How do you bind a greasy helical surface that has basic side chains on one flank and a loop on another? A partner has to cover the hydrocarbon while also satisfying the polar groups around it. That is the problem posed by this site on an Hpt domain-containing protein from Pseudomonas aeruginosa. All structures and binding outcomes here come from a model, and none is a measurement.

The target sequence, possibly one domain of the protein: MEAITGGEPAALQRLLETLLASSRDDRTRLAELLELADLQGVAELAHRIKGAARVVGSSLLVESCSCLEKACQNPSESSERIANLASSLEGRLSAFEISISTELAKL

The starting 88-residue minibinder: SNEFSEKERRLIKELAKKLKDIAKKNPPLKKTYKKFVKVVKSGKLDADELDKILDEIVDIIFDSGEIGKVDGRLLLKILLIIQRKIQQ

A model of the two together, with the target as the first chain:
């Protein structure tokens, strides 16, 4: 989060609100894609989340996205491991959203 | 003109300008940066093409440990803009 938190408060607020909305949408989309067993969709979603996570400097979110993306692309990967990695990513997105909300409260 | 607004186009051009010095000092980035500049100068911005190019740029900058030198707010804003256009 530190990578983007300096600068003008109003501009930061708008960016954080957009990021928060995007993260909440991503969690909902992840659950939907898993229910459909759309592993290609899950991999594509994890890939997009990873991009934003790299910019904000969230190493744990980057790692979780990478693991899930690679697992979905690996034909030998068990469905149980994919579900566990997806649950871990969901938890990391939830924690990320709390972090964003905490930063918004300071503005 | 059809996919990206003029404001969004200006932001993408600004990012290309801000990445110039980093690309000059980061040989792995040079090829992909040239590809990005070519697309920006063409004026025909395709969200799927930009997504692939910027993903590679972010990956290279992150792996080289230089992500802290990038205008992170501008980059994040553009990534989120592209994400929304692809989801439409």

On binder helix 3, Asp55 hydrogen-bonds to target His47, while Val58, Asp59 and Phe62 gather around target Arg54, with Asp59 forming a salt bridge. On binder helix 4, Leu75, Leu76 and Leu80 cover a patch including target Leu15, Leu19 and Val55. Binder Arg73 hydrogen-bonds to the backbone of the target's N-terminal loop, and binder Gln83 to target Ser22 and Asp26. Each design modifies the running best, initially this sequence, and is compared with it.

I67M gives a better predicted binder. In the loop between binder helices 3 and 4, Ile67 only grazes target Arg54 and Val55, whereas Met67 settles against Val55. The longer, unbranched side chain probably reaches that hydrophobic surface more easily. Although binder Gln83 loses its hydrogen bond to target Asp26, this becomes the running best.

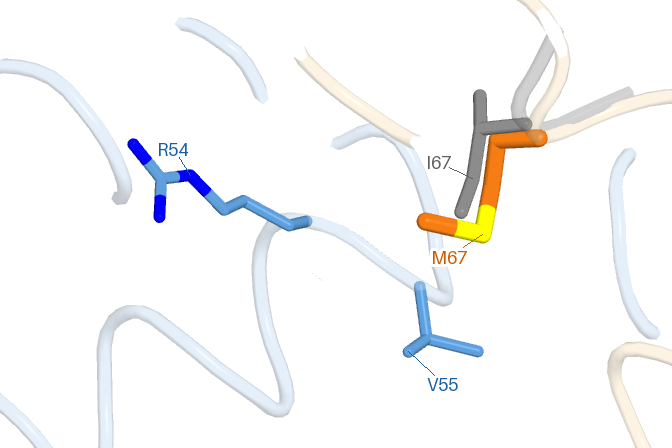
I67M beside target Arg54 and Val55, with the old side chain gray, the new one orange and target residues blue. Here and below, any dashes link polar atoms that lie close in one sampled model; the description keeps to bonds found in a majority of the models.

G72L is predicted to diminish binding. Gly72 in binder helix 4 hardly meets target Ile4 and Val55. Leucine does contact target Ala3 and Val55, but binder Val58 loses its hold on Val55, so the added bulk may simply displace a useful neighbor. Glycine stays.

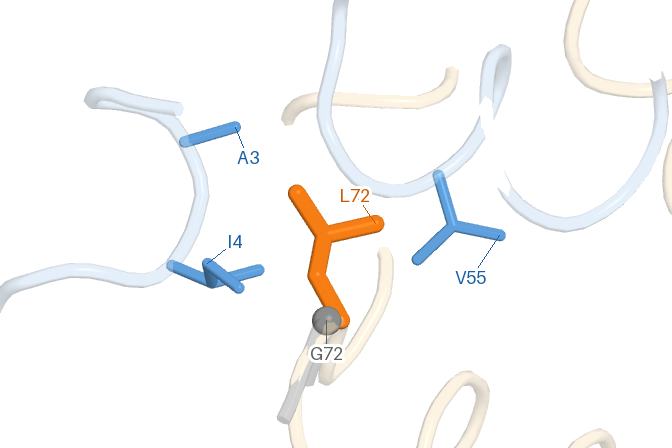
G72L with target Ala3, Ile4 and Val55.

D55S/L80G is far inferior by the score, and no reliable complex emerges. Serine shortens and neutralizes the binder side chain that bonded to target His47. Glycine removes the one covering target Thr18 and Leu19 and may also loosen helix 4. Either could be responsible.

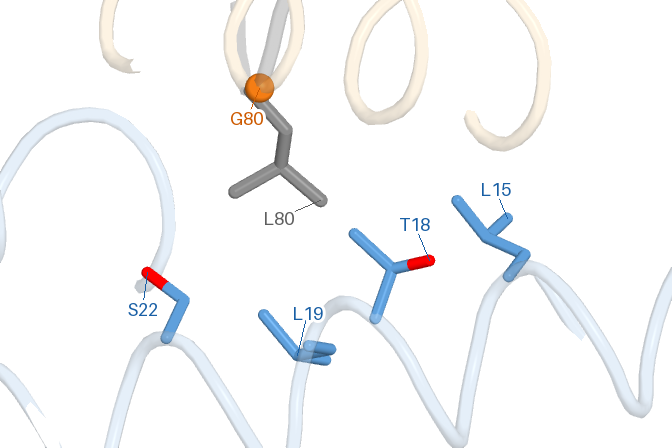
L80G, overlaid on the earlier pose, with target Leu15, Thr18, Leu19 and Ser22.

L75Y makes a poorer predicted binder. Tyrosine at this helix 4 position rests on target Val55 just as leucine does, but binder Val58 loses contact with both target Arg54 and Val55. The ring may be too large to share that surface.

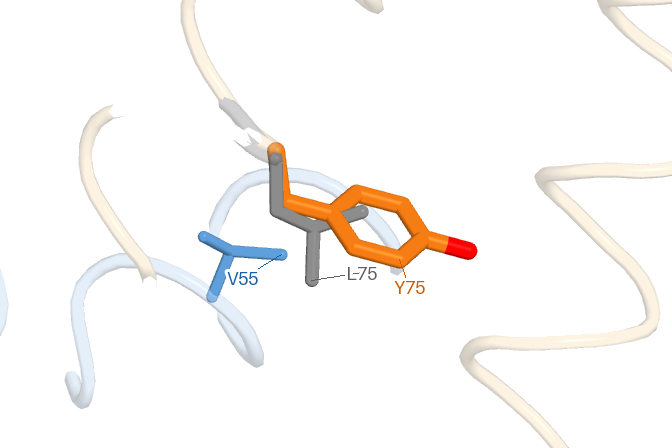
L75Y next to target Val55.

R73I is predicted to be very harmful. In the running best, binder Arg73 hydrogen-bonds to the backbone of target Ile4, Gly6 and Glu8 and also lies against Leu12 and Leu15. Isoleucine retains only nonpolar contacts with target Ile4 and Leu15. Having no side-chain donors, it presumably cannot secure the loop as a guanidinium group can.

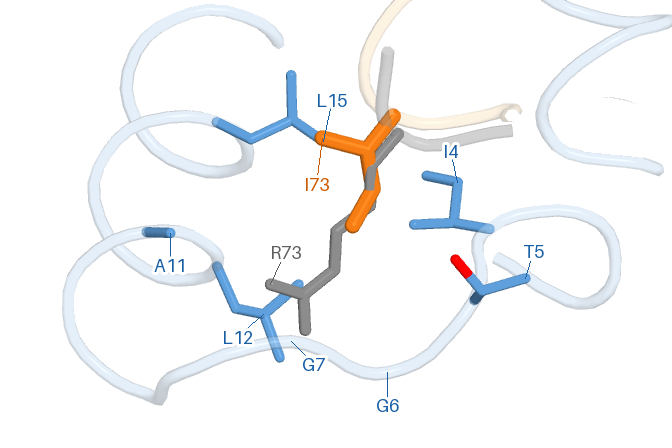
R73I with target Ile4, Thr5, Gly6, Gly7, Ala11, Leu12 and Leu15.

With V58R, predicted binding drops sharply. Binder Val58 touches target Arg54 and Val55, while arginine keeps only Val55. A positive charge beside target Arg54 is a plausible cause. Contacts gained elsewhere, including binder Phe62 with target Val62 and binder Leu79 with target Gly51, do not compensate.

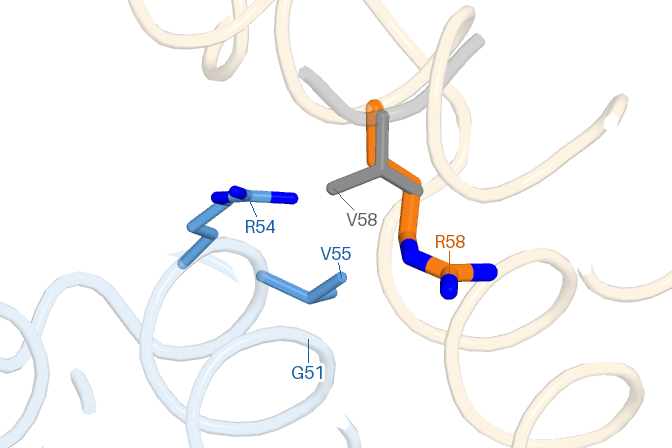
V58R among target Gly51, Arg54 and Val55.

D51E/F62Y is superior by the score. Binder position 51 only skims target Arg48 with either acid. Tyr62, further along helix 3, keeps phenylalanine's contact with target Arg54 and extends to target Val62. Binder Asp59 also gains packing against Arg54, and binder Leu79 meets target Gly51. The contacts point toward the tyrosine, but neither replacement is tested alone. Both enter the running best.

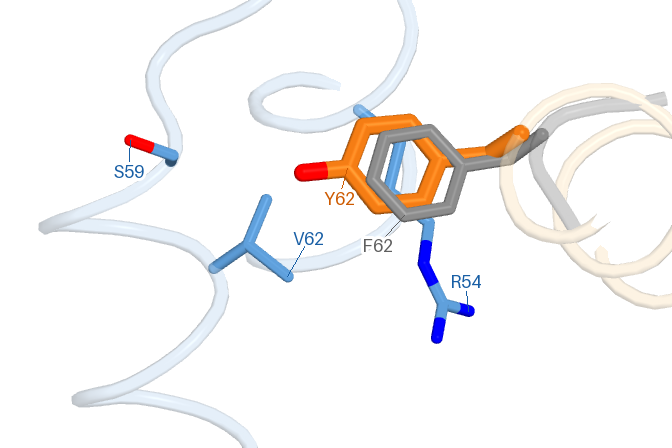
F62Y with target Arg54, Ser59 and Val62.

L76W is a much poorer predicted binder. Binder Leu76 nestles among target Leu15, Leu19, Ala52 and Val56, and with tryptophan there the model finds no convincing arrangement. The likely problem is fit, since an indole is much larger and more rigid than leucine.

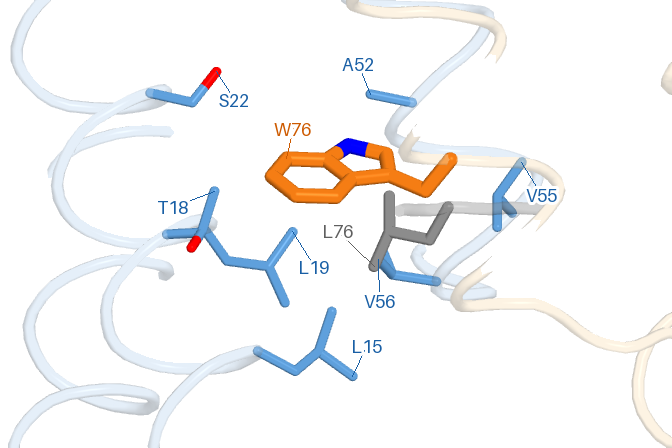
L76W, overlaid on the earlier pose, with target Leu15, Thr18, Leu19, Ser22, Ala52, Val55 and Val56.

D55P/Y62W is predicted to diminish binding greatly. Proline gives up the hydrogen bond to target His47 and may distort binder helix 3. Tryptophan stays on target Arg54 but loses target Val62. Binder Met67 and Leu79 lose their contacts, and Arg73 drops its bond to target Glu8, although Gln83 gains one to target Ser22. The two replacements' effects cannot be separated.

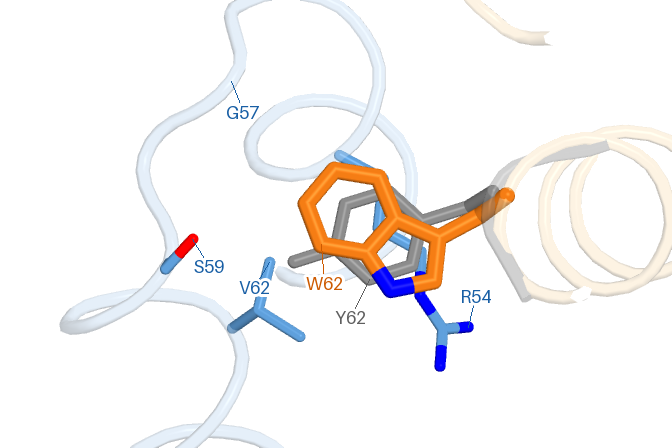
Y62W with target Arg54, Gly57, Ser59 and Val62.

For E51Q/D59N, the score is far inferior. Two acids on binder helix 3 become neutral amides, and the binder docks differently. Gln51 has no consistent partner, while Asn59 trades the salt bridge with target Arg54 for contact with target Ala11 and a hydrogen bond to Arg14. The lost charge may have helped set the original orientation.

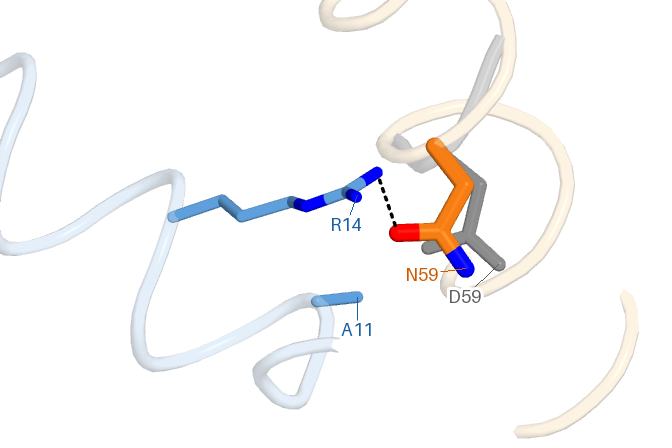
D59N near target Ala11 and Arg14, with the old binder overlaid on the new pose.

D59F is also predicted to be very harmful, leaving no trustworthy pose. Binder Asp59 both leans on target Arg54 and pairs with its charge. A phenyl ring could in principle stack on arginine, but it cannot replace the salt bridge.

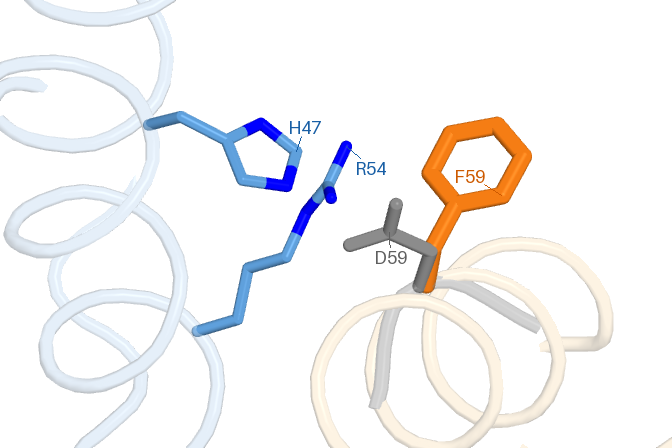
D59F, overlaid on the earlier pose, with target His47 and Arg54.

L75N is predicted to weaken binding severely, and the model cannot place the binder with confidence. A polar amide replaces the leucine covering target Val55. Together with L75Y, this suggests the position needs both leucine's nonpolar character and roughly its size.

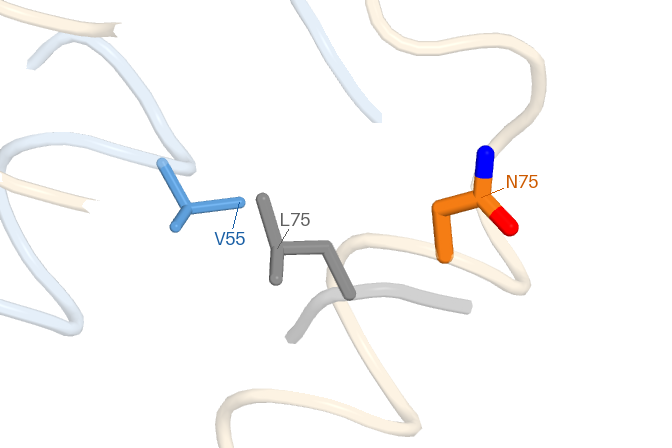
L75N, overlaid on the earlier pose, beside target Val55.

Y62V/L76Y is a far poorer predicted binder, again without a dependable complex. Valine probably lacks the reach to span target Arg54 and Val62, while tyrosine puts a polar-tipped ring into the hollow that binder Leu76 fills. The result agrees with L76W, though either replacement could contribute.

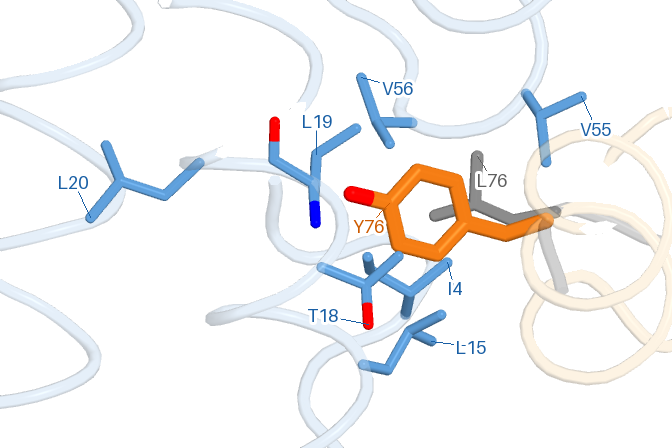
L76Y, overlaid on the earlier pose, with target Ile4, Leu15, Thr18, Leu19, Leu20, Val55 and Val56.

E51Q alone is predicted to be harmless, scoring about level with the running best, which stays unchanged. Glutamine rests on target Arg48, which glutamate only skims. Binder Gln83 swaps a hydrogen bond to the Arg48 backbone for one to target Ser22, and binder Leu79 leaves target Gly51. The charge at binder position 51 thus seems dispensable, which implicates D59N in the earlier pair.

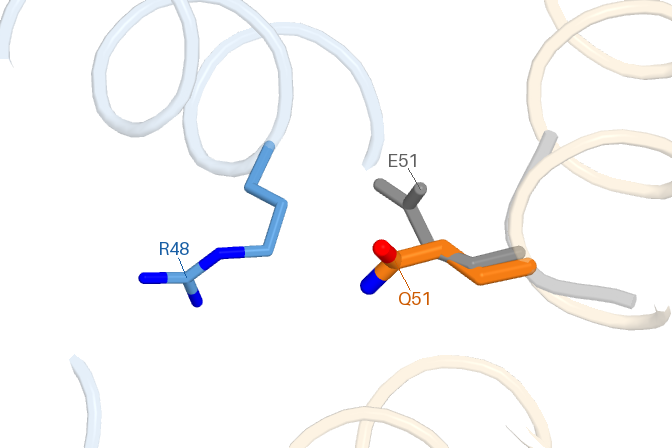
E51Q beside target Arg48.

D59W/R73L is inferior by the score. Tryptophan lies against target Arg54 without a salt bridge. Leucine keeps target Leu12 and Leu15 but abandons the loop hydrogen bonds, while binder Leu76 picks up target Val55. The penalty is smaller than for D59F or R73I alone, and the contacts do not explain why.

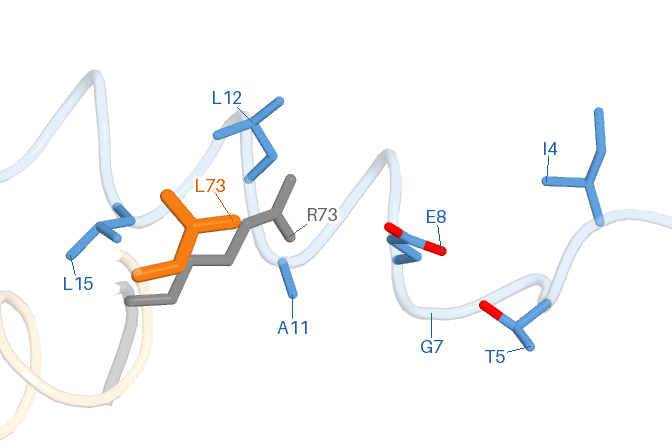
R73L with target Ile4, Thr5, Gly7, Glu8, Ala11, Leu12 and Leu15.

D59E is predicted to boost binding and becomes the running best. Like aspartate, glutamate at this helix 3 position lies against target Arg54 and forms a salt bridge with it. The extra methylene may allow a more relaxed geometry, but that is an inference, since the contacts are the same.

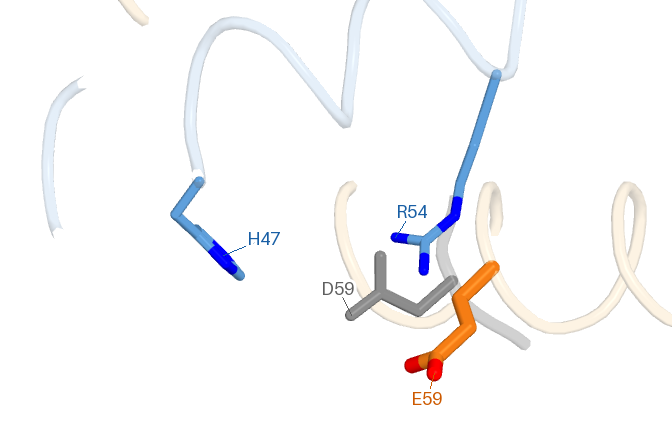
D59E with target His47 and Arg54.

The overall best design carries D51E/D59E/F62Y/I67M. It is a far better predicted binder than the start, and its interface is modelled with confidence.

Its sequence: SNEFSEKERRLIKELAKKLKDIAKKNPPLKKTYKKFVKVVKSGKLDADELEKILDEIVEIIYDSGEMGKVDGRLLLKILLIIQRKIQQ

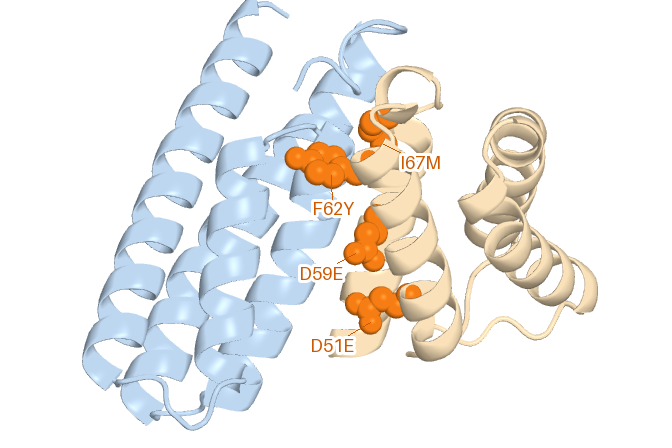
The whole final complex, with the target pale blue, the binder pale orange and side chains that differ from the start as orange spheres.

For this target, the predictions favor two polar anchors around closely fitted hydrophobic side chains. One anchor is an acid at binder position 59, preferably glutamate, paired with target Arg54. The other is binder Arg73, bonding to the backbone of the N-terminal loop. Between them, binder Val58, Met67 and Leu75 share target Val55, and binder Leu76 fits against target Leu15, Leu19 and Ala52.

The favored design also has Asp55 bonding to target His47 and Tyr62 spanning target Arg54 and Val62, although both positions are only changed alongside others. Binder Leu79 and Gln83 add contacts with target Gly51 and Arg48, and binder position 51 accepts either glutamate or glutamine.

The predictions argue against neutralizing either anchor, placing a positive charge at binder position 58, making position 75 polar, putting large rings at 75 or 76, and replacing Gly72 with something as bulky as leucine.